Engineer: What is the target?

Analyst: A Clp R domain-containing protein from Streptosporangiaceae, possibly just one domain of it.

Engineer: Here is the target sequence: MLRGLIRRRKVLHRPLERLLTDRARKALEAAGREARILGDDHPTSRHLLAGLARRDDSVAVMVLTRLGVDAGRTRIRAPEADLRSIVGQARLQAAGLGHAYIGTEHLLLGLIRQEGPQALGVGLEETRTQVVAVLHGR

And here is the starting minibinder, 74 residues long: PDELYLFELDRILDAVDRRKRRARREGRRLEESDIAAILEEFFAEYEEEADPAALREVKGRHLELLSEIFLASQ

The two are predicted to dock like this:
Amino acid sequence: MLRGLIRRRKVLHRPLERLLTDRARKALEAAGREARILGDDHPTSRHLLAGLARRDDSVAVMVLTRLGVDAGRTRIRAPEADLRSIVGQARLQAAGLGHAYIGTEHLLLGLIRQEGPQALGVGLEETRTQVVAVLHGR
Amino acid sequence: PDELYLFELDRILDAVDRRKRRARREGRRLEESDIAAILEEFFAEYEEEADPAALREVKGRHLELLSEIFLASQ
């Protein structure tokens, strides 16, 4: 209990660069590069999905695979959520799980929370259930 | 319930990646013992919070998963 409260405080208050896993940081960097290559004025959920899909051995891609979503072949048609809002929600999702870090799984949860279930064809609750399952090796 | 939700797999994946790259620079292959040592480091934080049997089970499942990802392809 007390350690969970400490972890939540850390993830809510620490600078992002101290919280991101290398995989999550690289996914965000790739999202930024994708937006620039495409000539878009800022990165969105579409670019983040492309960034997450670069590796198949991240928790985010493991979860999407279990849900029947091919991250590399899926496109978000009408992205409404910008990257900044997704990262903000990822922090809240990490806090809700009692984590003191932001991994690719939290970026995925933030993406789905901000875009809604139609973006990838999977809902937030079922995705969170699969995140927990993957974290337990199941 | 907090104990079972706290396992930091995305961070563990990063750590195993770094260890595998280091092994390659040193002219050796990554071993199961490398992965086991990393798991001990990450799971030590939870030894006072979690049921020991549940902790052993999750640690074993992670060892199997990480071995499949990182050792089977060497």

Where is the site?

Analyst: It spans helices and loops of the target, including the regions around Arg23, Val59, Thr104 and His136. The binder meets it with an N-terminal loop and three helices. All the structures and outcomes here are model predictions, with no experiment behind them.

Engineer: Say what L4T does to the interaction with the target.

Analyst: It is predicted to tighten it. In the binder's opening loop, Leu4 makes a backbone hydrogen bond to target His136, whereas the smaller Thr4 rests against target Leu97. Binder Glu3 takes over the His136 bond and forms a salt bridge with target Arg138, so the gain may come from the loop resettling. L4T enters the working design.

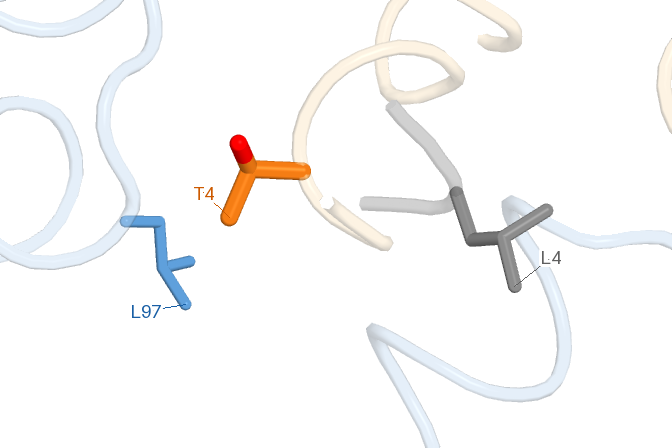
L4T beside target Leu97, with the old side chain in gray, the new one in orange and the target in blue. Only one of the repeated predictions is pictured each time, with dashes for its possible hydrogen bonds; only those that persist from model to model count as bonds in the text.

Engineer: Should D14E/D17S be considered a downgrade from the working design?

Analyst: Yes, a large predicted downgrade. On the first helix, Asp14 hydrogen-bonds to the backbone of target Asp22 and Arg23. The longer Glu14 keeps a salt bridge to Arg23 but loses those bonds. Ser17 trades Asp17's salt bridges with target Arg23 and Arg55 for a hydrogen bond to Arg55, and the binder shifts. Either change could be responsible.

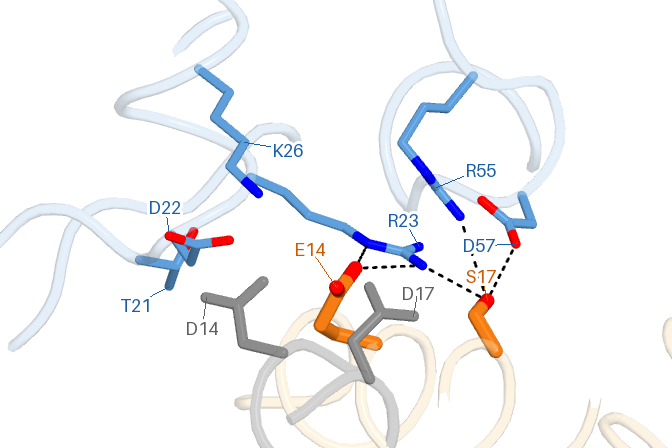
D14E/D17S with target Asp22, Arg23 and Arg55.

Engineer: Will F7L/L9M let the binder engage the target more strongly?

Analyst: No, far less strongly in the prediction, which finds no reliable placement for the binder. In the working design, Phe7 lies against target Leu135 and His136, and Leu9 against target Val59. Reshaping both may spoil a close hydrophobic fit.

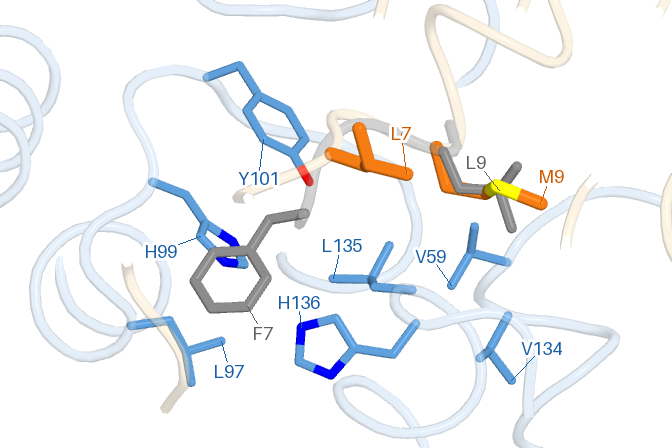
F7L/L9M with target Val59, Leu135 and His136.

Engineer: Tell me plainly whether Y5K helps or harms binding.

Analyst: It harms predicted binding badly. Tyrosine and lysine at this loop position both only graze target Arg7, so direct contacts explain little. Elsewhere, salt bridges to target Arg138 and Arg3 disappear. The aromatic ring may help organize the loop.

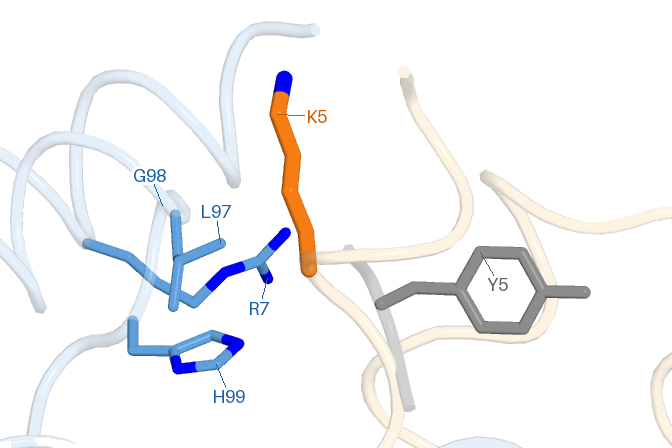
Y5K with target Arg7, Leu97, Gly98 and His99.

Engineer: How would L13R/F70I change engagement with the target?

Analyst: Predicted engagement weakens sharply, leaving no dependable binding arrangement. Binder Leu13 sits against target Arg23, Ser58 and Met62, while Phe70, on the third helix, only brushes Arg23. A positive charge beside that arginine is a plausible culprit, though the two changes aren't separated.

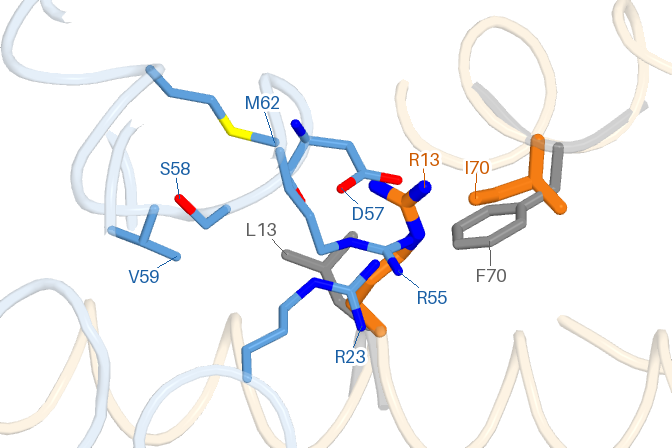
L13R/F70I on the earlier design's pose, with target Arg23, Ser58 and Met62.

Engineer: Should F7L/R61K be avoided?

Analyst: Yes, predicted binding drops. Leu7 hardly reaches target Tyr101 and Leu135, where Phe7 packs against Leu135 and His136. On the third helix, Lys61 keeps Arg61's contact with target Gly137. That points toward the missing ring, without proving it.

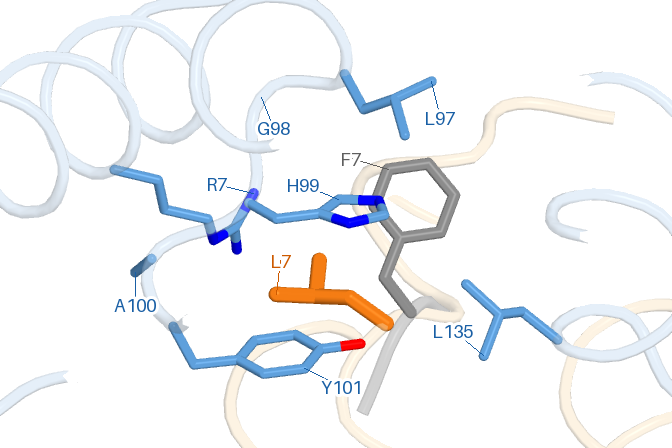
F7L with target His99, Tyr101 and Leu135.

Engineer: What does D10E do to the interaction?

Analyst: It tightens the modelled interaction. Like Asp10, Glu10 hydrogen-bonds to target Thr21 and Thr104 and to the backbone of Val59 and Thr104. With the same partners, the reason is uncertain, but the extra methylene may let the carboxylate reach them more comfortably. The binder's loop also adjusts, bringing Leu6 onto target His99 and Tyr101. D10E joins L4T in the working design.

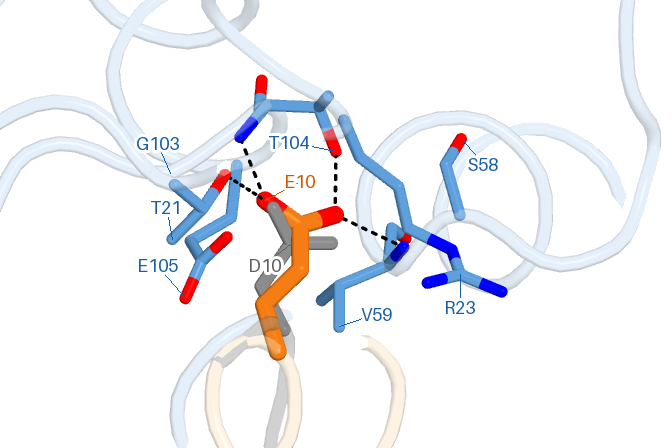
D10E with target Thr21, Val59, Gly103 and Thr104.

Engineer: Is D17Q a downgrade from that design?

Analyst: Yes, a steep one by prediction. Neutral Gln17 offers a hydrogen bond to target Arg23 in place of Asp17's salt bridges with Arg23 and Arg55. Together with the earlier serine variant, this suggests that the arginine pair needs a negative charge, even with target Asp57 nearby.

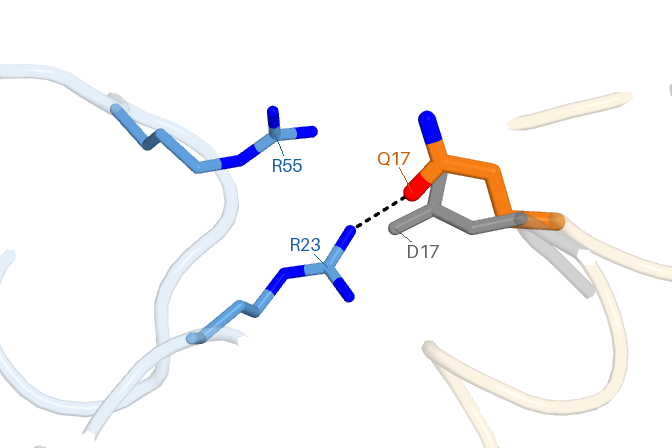
D17Q with target Arg23 and Arg55.

Engineer: Will L39A let the binder engage more strongly?

Analyst: No, less strongly, the model says. Neither leucine nor alanine at this second-helix position makes lasting contact with the target. Yet the binder shifts, and its Leu6 leaves target Tyr101. Perhaps the larger side chain supports the binder's own fold.

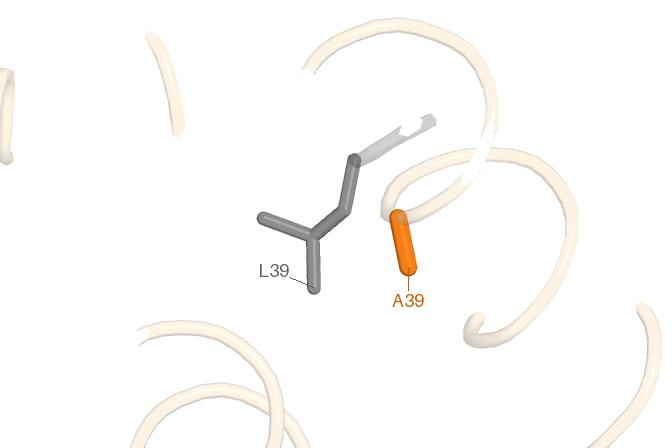
L39A, with no target residue close enough to draw.

Engineer: Plainly, does F70E help or harm?

Analyst: It harms predicted binding considerably. Phe70 only skims target Arg23, but Glu70 puts a negative charge near target Asp57. Repulsion may contribute, as may losing a hydrophobic side chain from the binder's third helix.

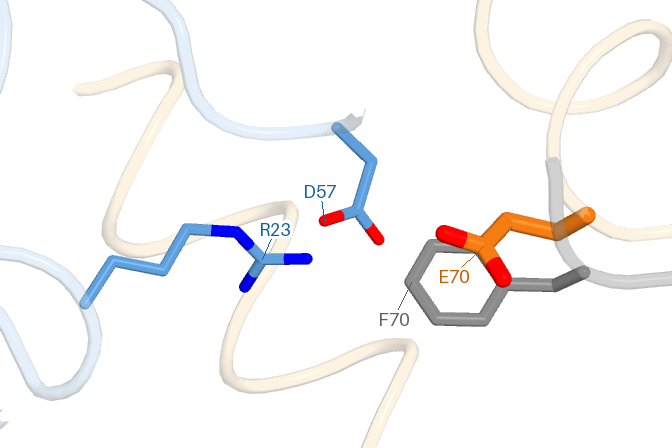
F70E with target Arg23 and Asp57.

Engineer: How would R61Y/F70W change engagement?

Analyst: It greatly weakens computed engagement. Arg61 here donates hydrogen bonds to the backbone of target His136 and Gly137, while Tyr61 merely leans on them. Trp70 loses even Phe70's faint touch on the target. The lost bonds may matter, but the tryptophan could also be at fault.

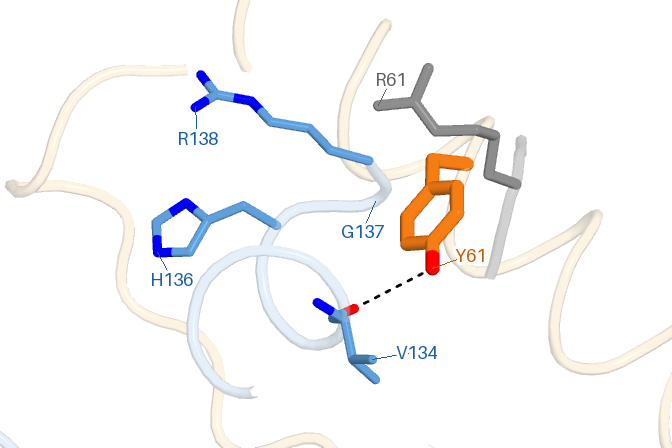
R61Y with target His136, Gly137 and Arg138.

Engineer: Should R18A be avoided?

Analyst: Not necessarily; it is predicted to be about neutral. Binder Arg18 forms a salt bridge with target Asp22, and Ala18 has no stable contact. That bridge may be exposed to water, where charge pairs often add little. The working design keeps its arginine.

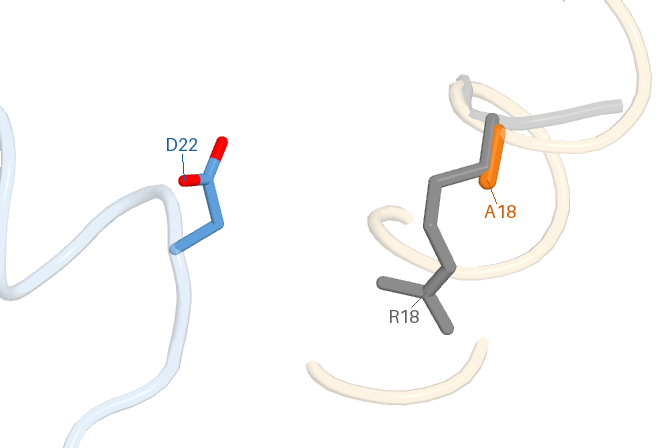
R18A with target Asp22.

Engineer: Say what F7L/R11Y does to the interaction.

Analyst: It loosens the predicted interaction. Tyr11 keeps Arg11's hydrogen bond to the backbone of target Leu19 and adds packing against target Thr21 and Tyr101. Leu7, however, loses Phe7's hold on target His136. All three variants containing F7L fare worse, though each has a second change.

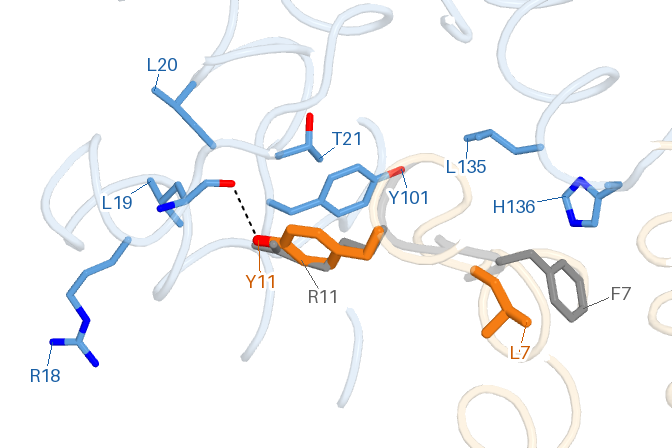
F7L/R11Y with target Leu19, Thr21, Tyr101 and His136.

Engineer: Should E3Y/H62S count as a downgrade?

Analyst: Yes, a major downgrade in the model. Tyr3 still touches target His136 and Arg138, but a hydrogen bond replaces Glu3's salt bridge to the arginine. On the third helix, His62 bonds to the backbone of target Leu135, and the shorter Ser62 makes no regular contact. I can't divide the loss between them.

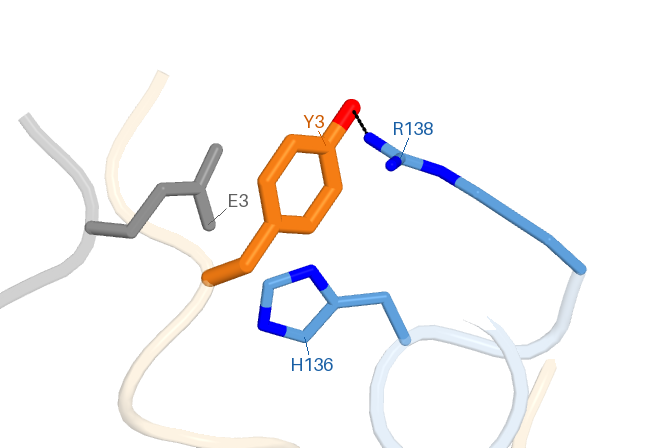
E3Y with target His136 and Arg138.

Engineer: Will D2P/E3P let the binder engage more strongly?

Analyst: Yes, it is predicted to. Asp2 has no consistent contact, and Glu3 gives up its bonds to target His136 and Arg138, while both prolines only brush His136. But binder Thr4 now packs against target Val132 and Leu135 and hydrogen-bonds to His136. Proline restricts the backbone, so the pair may hold the loop in a useful shape. Evidently the Glu3 salt bridge is dispensable here. Both changes enter the working design.

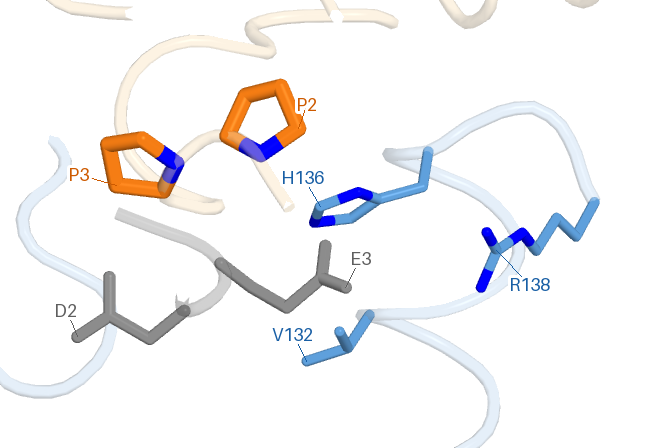
D2P/E3P with target Val132, His136 and Arg138.

Engineer: Does E10T help or harm binding?

Analyst: It does severe harm in the prediction, and no credible bound position remains. Threonine is short, branched and uncharged, and probably cannot reproduce Glu10's hydrogen bonds to target Thr21, Val59 and Thr104. Aspartate and glutamate both make them, which suggests the carboxylate is an anchor.

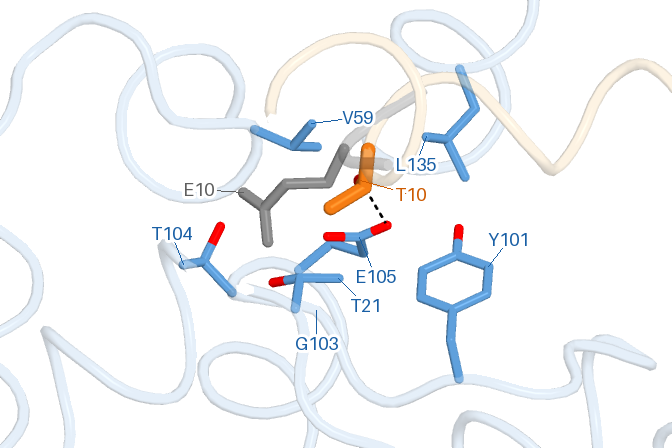
E10T with target Thr21, Val59 and Thr104.

Engineer: How would V58N/R61W change engagement?

Analyst: It weakens modelled engagement substantially. Val58, on the third helix, packs against target His136, which polar Asn58 scarcely touches. Trp61 keeps contact with target Gly137 but lacks Arg61's hydrogen bond to the His136 backbone. Binder Thr4 loses its contacts there too, so the pair seems to unsettle that whole patch.

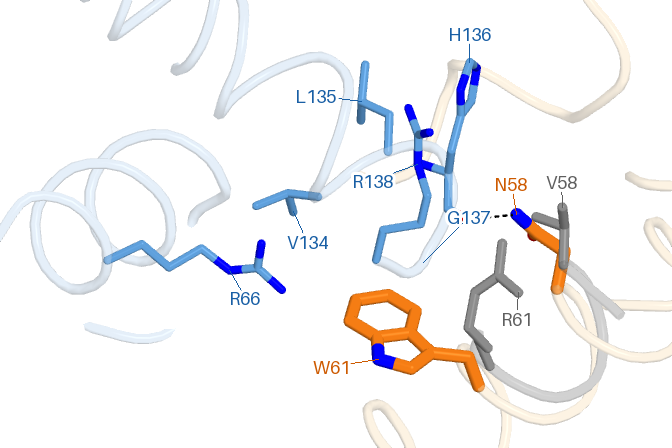
V58N/R61W with target Leu135, His136 and Gly137.

Engineer: Should Y5A/E8D be avoided?

Analyst: Yes, binding is expected to drop. Tyr5 now lies against target Arg7 and Gly98, and Ala5 loses both contacts. Asp8 barely reaches target Tyr101, which the longer Glu8 packs against. Binder Thr4 also lets go of target His136. Shortening these side chains may leave the loop less well seated.

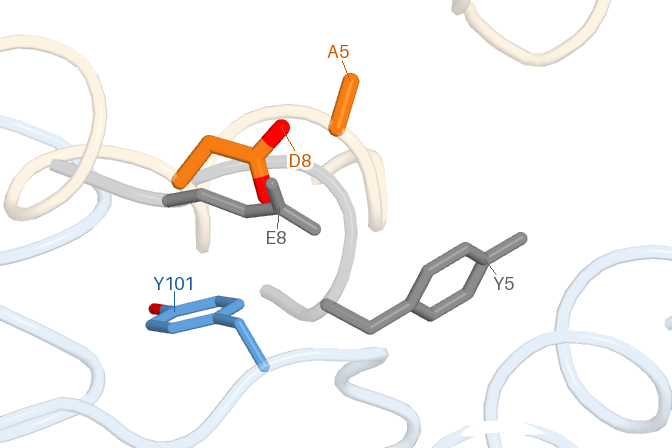
Y5A/E8D with target Tyr101.

Engineer: And what does L9Y do to the interaction?

Analyst: It loosens it markedly, by prediction. Leu9 fits against target Val59 and Val134. Tyr9 keeps Val59 but swaps Val134 for Leu135, and binder Leu13 loses its backbone bond to target Arg23 and its packing on Met62. The ring may be too bulky, nudging the first helix out of place.

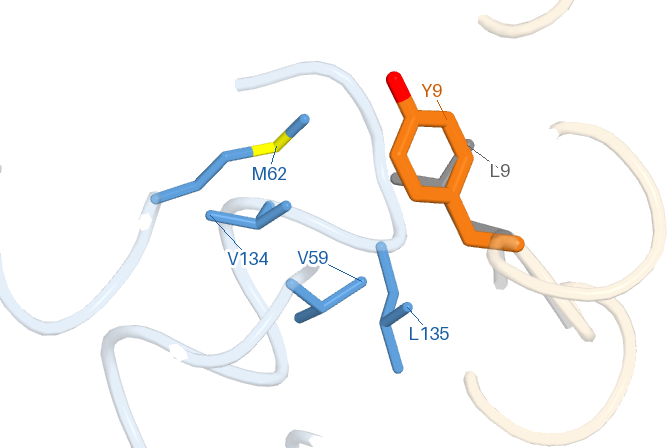
L9Y with target Val59, Met62, Val134 and Leu135.

Engineer: Which design is best overall?

Analyst: The one carrying D2P/E3P/L4T/D10E. Its predicted binding is far better than the starting design's, and its interface is modelled with confidence.

Its sequence is: PPPTYLFELERILDAVDRRKRRARREGRRLEESDIAAILEEFFAEYEEEADPAALREVKGRHLELLSEIFLASQ

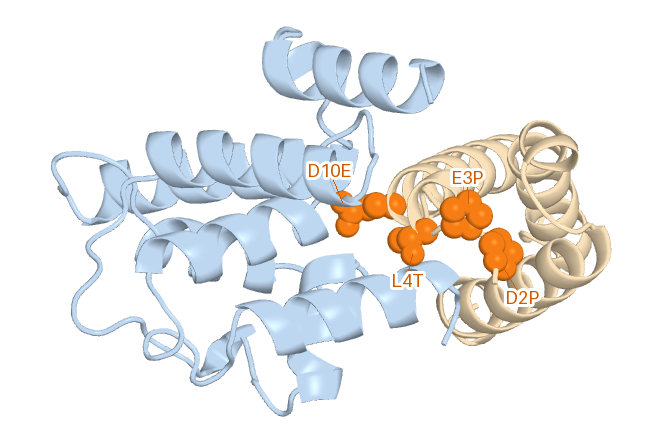
The final complex, with the target in pale blue, the binder in pale orange and the changed side chains as orange spheres.

Engineer: So what does this target want from a binder?

Analyst: The predictions favor a carboxylate at binder position 10, preferably glutamate, reaching target Thr21, Val59 and Thr104. They also favor aspartate at 17, facing target Arg23 and Arg55. Beside these, Leu9 and Leu13 cover the target's Val59, Val134 and Met62. Asp14 also seems worth keeping, though it is only changed alongside position 17.

Around target Leu135 and His136, they favor a loop with prolines at 2 and 3, threonine at 4 and aromatic rings at 5 and 7, backed by Val58, Arg61 and His62. Much of that evidence comes from paired changes. Binder Arg18 appears optional.

They argue against removing the charge at 10 or 17, placing tyrosine at 9, or putting like charges together, as with Glu70 near target Asp57. They also favor keeping binder Leu39 and Phe70, which seem to matter despite hardly meeting the target.